The target was a head-tail adaptor protein from Bacillota.

Target sequence: MLEVAHLFKPSTLIFNTIIHIQNRKQTIVNGAPDIDYVDADPALDYCNWKGRGGTESIQAGSLIVYDTAELTMWYRPDISERDRVLLNDDPSKVYEIINIENVEMRNQYMILKVQRVVNA

Starting nanobody, numbered sequentially along the chain: QVQLVESGGGLVQAGGSLRLSCAASGRTFSIIIVGWFRQAPGKEREFVAAIFWLAGRTYYADSVKGRFTISRDNAKNTVYLQMNSLKPEDTAVYYCAAAEKARGEFLEEYFDYWGQGTQVTVSS

Predicted structure:
Amino acid sequence: MLEVAHLFKPSTLIFNTIIHIQNRKQTIVNGAPDIDYVDADPALDYCNWKGRGGTESIQAGSLIVYDTAELTMWYRPDISERDRVLLNDDPSKVYEIINIENVEMRNQYMILKVQRVVNA
Amino acid sequence: QVQLVESGGGLVQAGGSLRLSCAASGRTFSIIIVGWFRQAPGKEREFVAAIFWLAGRTYYADSVKGRFTISRDNAKNTVYLQMNSLKPEDTAVYYCAAAEKARGEFLEEYFDYWGQGTQVTVSS
């Protein structure tokens, strides 16, 4: 039967960029809260990575440069805003997830907006 | 180039199990995703399961979810399809396929390399 086509066409995207996904969790160390990052399961995944260029801001008289990107990938329910991803599994390229969209609320694809501070 | 060789097909009774293997050789470092497709007589080739070569993330057609498991052994450059609770409608030639680009759908034209196929026959 002919399938009704949706407006979003993920078949035109190439999901070849590997990322390492870490979930943010608060732990208790000696009775005090601490923030840690633990590997998701699975920890590696593939996405379409689109760089969005640098963004600059002045914070307390210092220049802060942000590197932002938009990732498209197959939906997975275990990623949340404030989790982080490592671009190409590179520990020097750590991005925070600042927004997640479940495309058309269908649990098929997700779009992540991510950013990191590039040493200012 | 990449060469793919399937094995493990055969005749099995309904409710039984088989494990298919797909051994890859050649320039396997270029492979992003490996999948299994199947084709029953008189039908078009259909997607069964896929696994990302390095990441290990897996995907399944709805018709096989919960019954089939795709896995890999990177040391052996081999992908497996464990097929449990087999039904007569699973009877088909099973093909291993690999691609250097992963796309948002698992269409046969998106896969670059194909094995010769292995017959699976499930008797009632």

All structures and binding effects were predicted in silico, not measured.

Against the target, the I32F/G104N variant was predicted to perform far worse than the starting nanobody, which remained the template. I32 in CDR1 had packed against target Y46, and the backbone of G104 in CDR3 had hydrogen-bonded to target W74 and Y109. The variant could not be placed reliably on the target. Both mutations added bulk, but their effects could not be separated.

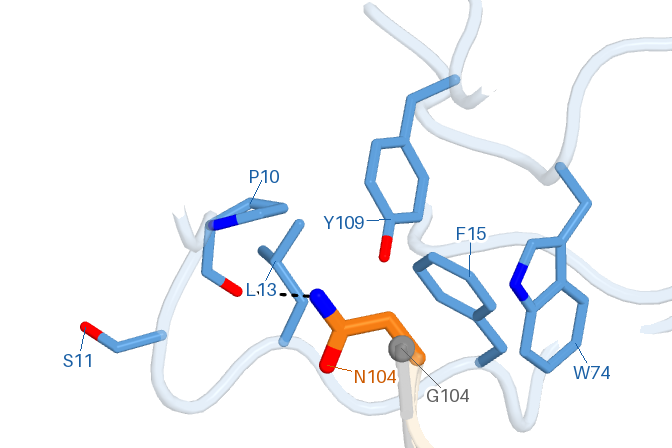
G104N beside target S11, F15, W74 and Y109, with the old side chain in gray, the new one in orange and target residues in blue. Each close-up shows one of several predicted models, with close polar atoms joined by dashes; only those that persist from model to model count as bonds in the text.

With Y110H in the sequence, predicted affinity was essentially unchanged. The CDR3 tyrosine had only grazed target S11, whereas histidine rested against it. This closer contact apparently added little, and the template was kept.

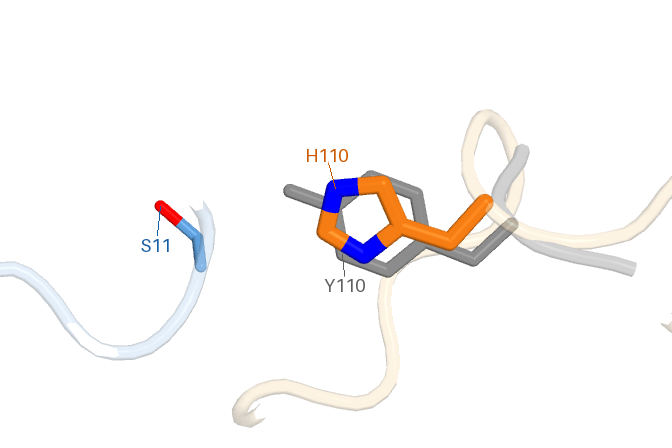
Y110H with target S11.

When L54Y was examined, modelled binding was largely unaffected. The CDR2 leucine had brushed target I18, L44 and Y46, and tyrosine brushed only the latter two. The larger ring found no substantial packing and was not adopted.

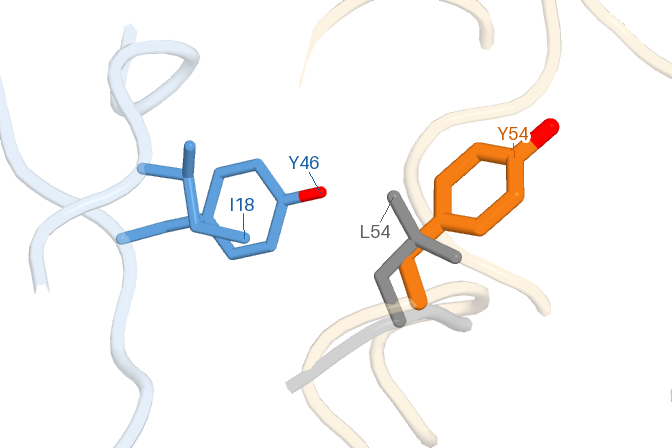
L54Y near target I18 and Y46.

The G104L variant was predicted to perform worse than the template. Leucine packed against target P10, F15, W74 and Y109, and binder E105 gained a salt bridge to target K9, but the backbone hydrogen bonds of position 104 disappeared. Glycine permits close approaches and unusual backbone angles, which probably mattered more here than added hydrophobic contact.

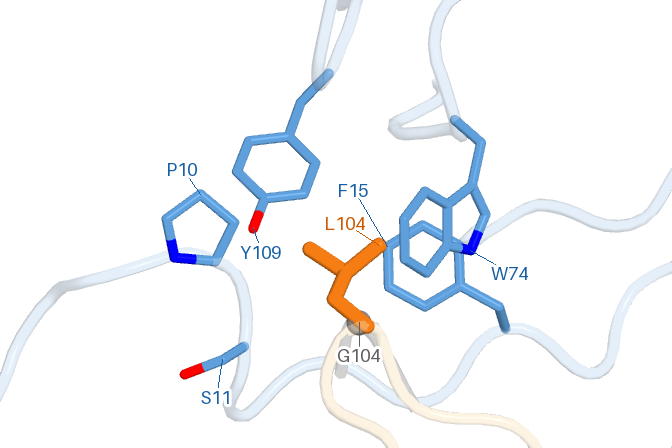
G104L among target P10, F15, W74 and Y109.

Once R57A/E105W was introduced, expected affinity was much lower, and no dependable binding geometry emerged. R57 in CDR2 had formed a salt bridge with target D45, hydrogen-bonded to the backbone of target W74 and Y75, and packed against target R76 despite their like charges. E105 in CDR3 had simply rested on target S11. Loss of the arginine network was a plausible cause, although the bulky tryptophan may have contributed.

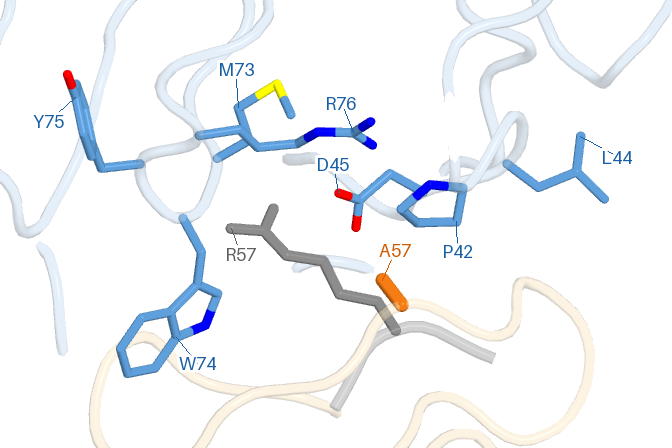
R57A with target D45, W74, Y75 and R76.

E105H/Y110K left computed binding about where it had been. Histidine packed against target S11 as glutamate had, lysine made no persistent contact, and the backbone of binder R103 gained a hydrogen bond to target W74. The charge of E105 thus appeared dispensable in this pairing. Neither mutation was kept.

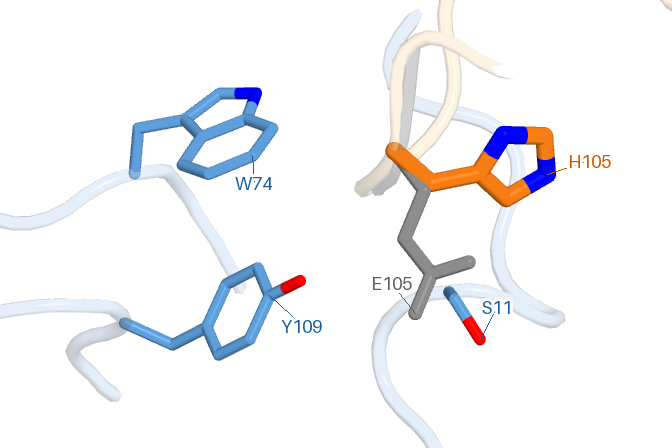
E105H near target S11, W74 and Y109.

Against the target, G104D fell below the template in the predictions. Aspartate packed against target T12, F15 and Y109. Its backbone kept the hydrogen bond to Y109 and gained one to target L13, but lost the one to W74, while binder E105 left target S11. Since a charged side chain had now failed as a hydrophobic one had, the likely problem was the room that either required.

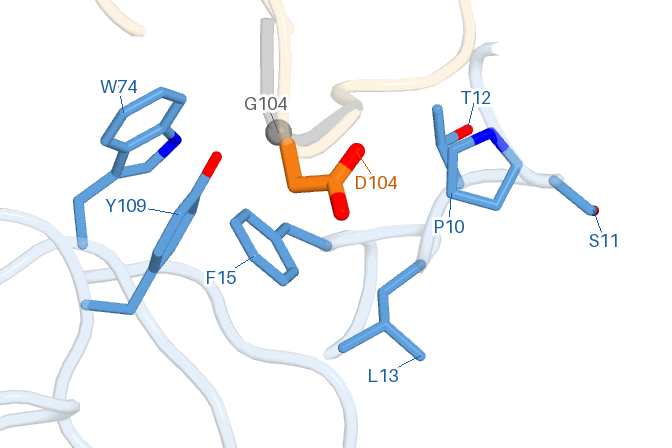
G104D among target T12, L13, F15 and Y109.

With R103I in place, predicted affinity stayed about the same. This CDR3 arginine had only skimmed target S11, L13, I14, F15 and W74, whereas isoleucine packed against S11. Binder G104 gained a backbone hydrogen bond to target L13, and E105 reached target P10. The loop seemed to adjust without net benefit, so R103 stayed.

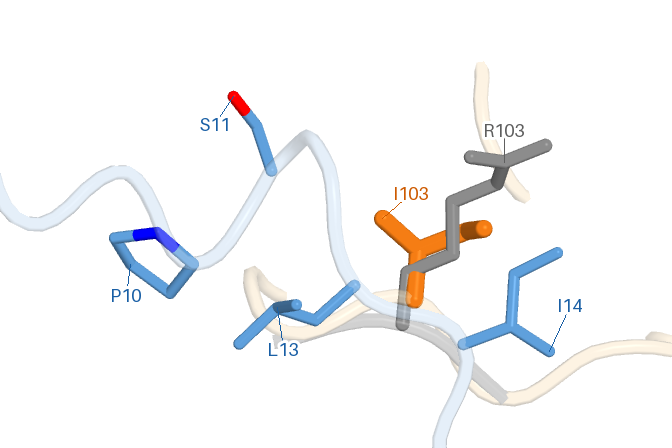
R103I beside target P10, S11, L13 and I14.

F29D/F52Y enhanced modelled binding and became the template. Position 29 in CDR1 had no lasting target contact before or after. In CDR2, F52 had packed against target Y46 and W74, while tyrosine packed only against Y46, and binder G104 gained a backbone hydrogen bond to target S11. That bond may have helped, but the improvement could not be assigned to either mutation.

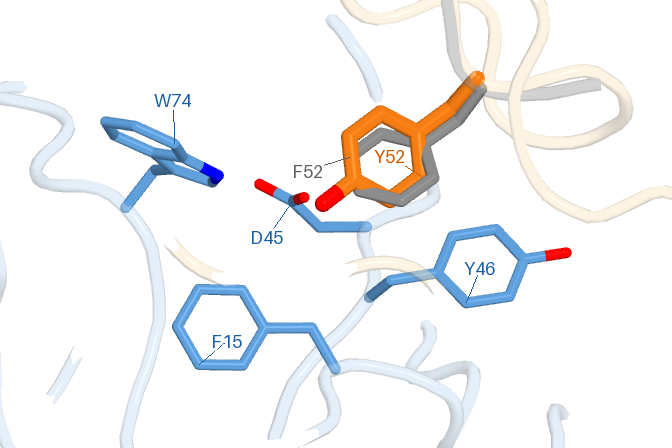
F52Y with target F15, D45, Y46 and W74.

The I32A/G104M/F106Y variant was predicted to perform worse than this new template. Alanine gave up most of the packing on target Y46, and the hold of CDR3 residue 106 on target W74 loosened. Methionine packed against target P10, F15, M73, W74 and Y109, but the glycine's backbone bonds to S11 and Y109 were lost. Binder L54 gained contact with Y46, while R57 lost it with target R76. The result fitted a preference for G104 without isolating it.

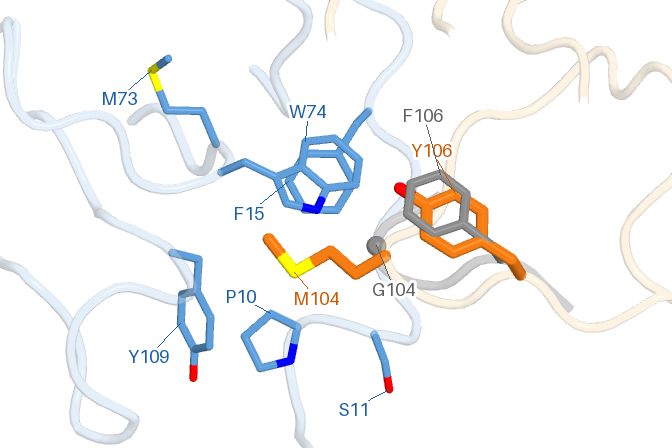
G104M and F106Y among target P10, F15, M73, W74 and Y109.

With F106Y alone, expected affinity was far lower. Tyrosine packed against target W74 as phenylalanine had and added a hydrogen bond to it, while binder G104 lost its backbone bond to target S11. The hydroxyl may have shifted the loop, but these small changes did not account for so large a drop.

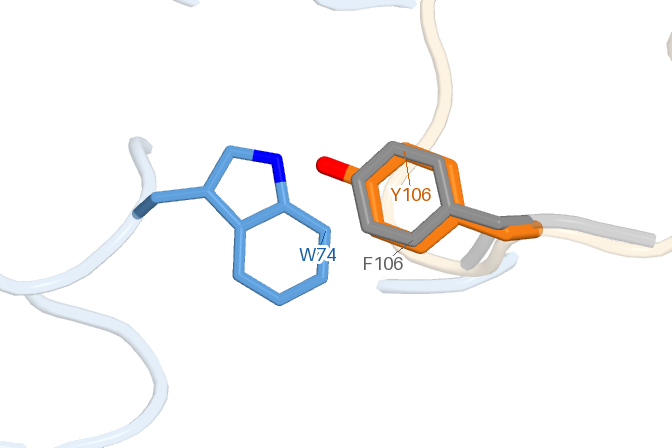
F106Y against target W74.

When I32H/R57I was examined, computed binding was greatly diminished. Residue 32 moved from target Y46 to N16. I57 packed against target L44, D45 and Y46 but could supply neither the arginine's salt bridge nor its hydrogen bonds to the target backbone. Binder Y52 and G104 gained hydrogen bonds, while L54 and A102 lost packing. The missing polar network was again a likely contributor.

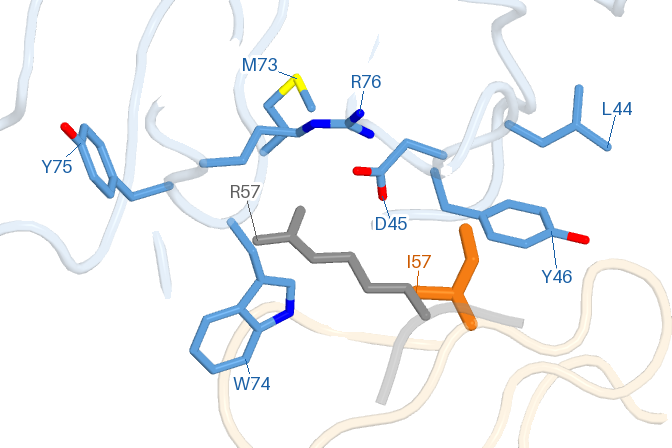
R57I with target L44, D45, Y46, W74 and R76.

The A55L variant was predicted to underperform the template. The CDR2 alanine had packed against target L44 and Y46, and leucine added D45. Nearby, binder R57 also packed against D45 but lost its hydrogen bond to the target W74 backbone and its contact with R76. The larger side chain probably nudged the arginine out of its preferred position.

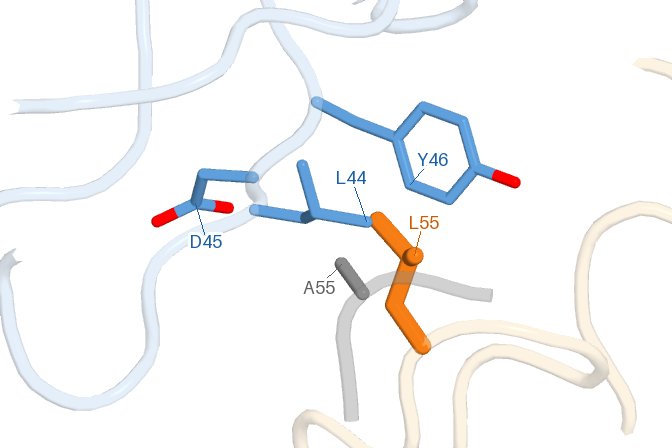
A55L against target L44, D45 and Y46.

Once Y59R/R103L/F106M was introduced, predicted affinity was lower. Residue 59 in CDR2 and residue 106 still packed against target W74, though neither was now aromatic. Residue 103 traded a hydrogen bond to the target T12 backbone for packing on I14. Among other shifts, binder R57 lost its bond to the W74 backbone and L54 left target I18. Flexible chains may have suited the flat indole less well than rings, but no mutation was isolated.

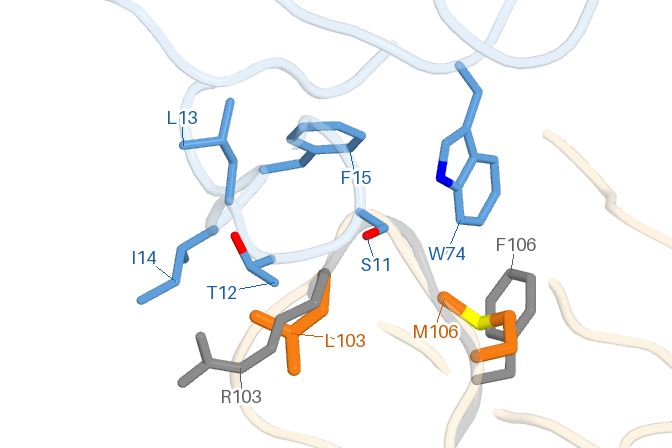
R103L and F106M near target T12, I14 and W74.

R57G/Y59L sharply diminished modelled binding. Leucine preserved packing on target W74, but glycine made no stable contact, abandoning the salt bridge to target D45 and the bonds to the W74 and Y75 backbone. Every variant lacking R57 had suffered a large predicted loss, which pointed to the arginine, although each had carried a second mutation.

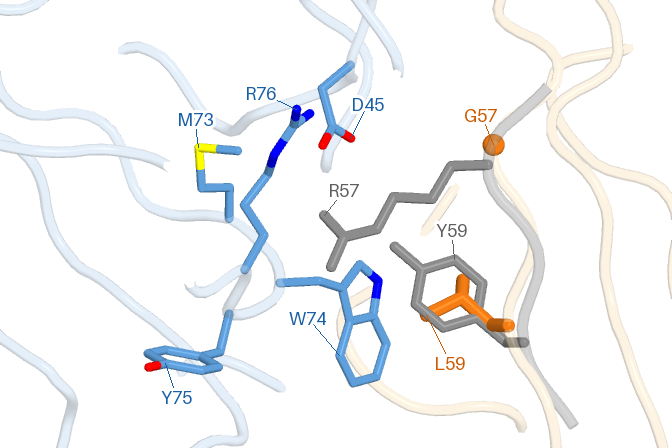
R57G and Y59L with target D45, W74, Y75 and R76.

Against the target, the Y59H variant was predicted to perform better than the template, and replaced it. Histidine packed against target W74 as tyrosine had, and binder R57 no longer packed against target R76. Easing that contact between positive charges might have helped, but the same loss had occurred in poorer variants, so the contacts left the gain unexplained.

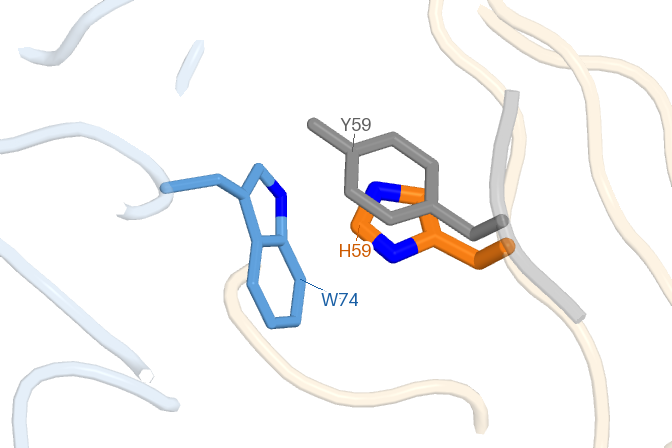
Y59H against target W74.

With L54K/H59F/F106Y in the sequence, expected affinity was higher, and all three mutations were adopted. Lysine kept the leucine's packing on target I18 but not on Y46. F59 and Y106 both packed against target W74, with Y106 also hydrogen-bonding to it. The backbone of binder R103 gained a bond to W74, Y52 lost the contacts it had been making there, and R57 packed against target P42 and R76. Because F106Y alone had been strongly unfavorable in an earlier template, its effect probably depended on its neighbors, and no single mutation could be credited.

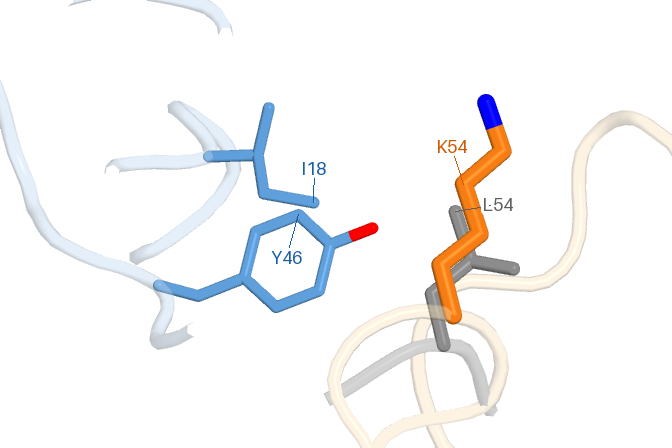
L54K near target I18 and Y46.

This variant, carrying F29D/F52Y/L54K/Y59F/F106Y relative to the start, was the best overall. It was predicted to bind far better than the starting nanobody, with a confidently modelled interface.

Final sequence: QVQLVESGGGLVQAGGSLRLSCAASGRTDSIIIVGWFRQAPGKEREFVAAIYWKAGRTFYADSVKGRFTISRDNAKNTVYLQMNSLKPEDTAVYYCAAAEKARGEYLEEYFDYWGQGTQVTVSS

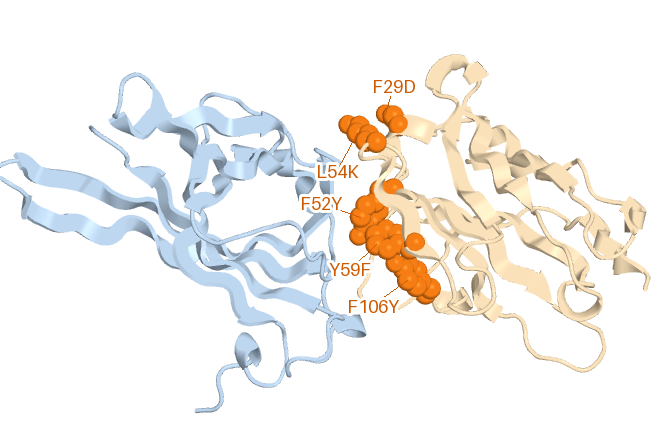
The final complex, with the target in pale blue, the binder in pale orange and side chains that differ from the start as orange spheres.

Taken together, the predictions favored a binder organized around target W74, Y46 and D45. Arginine at binder position 57 paired with D45 and bonded to the backbone of W74 and Y75, with a small alanine at 55 apparently leaving it room. Aromatic residues at 59 and 106 packed against W74: histidine or phenylalanine at 59, and phenylalanine at 106, or tyrosine in the company of K54 and F59. Binder I32 and Y52 covered target Y46, and K54 rested on target I18. Along CDR3, the backbone from E100 to G104 hydrogen-bonded to target F15, N16, W74 and Y109, and position 104 favored glycine over every replacement tried. Positions 54, 103, 105 and 110 each accepted some change.

The predictions argued against replacing R57, enlarging A55, putting a side chain at 104, or introducing Y106 on its own. At 55 and 104 in particular, they favored preserving hydrogen bonds involving the backbone over adding packing.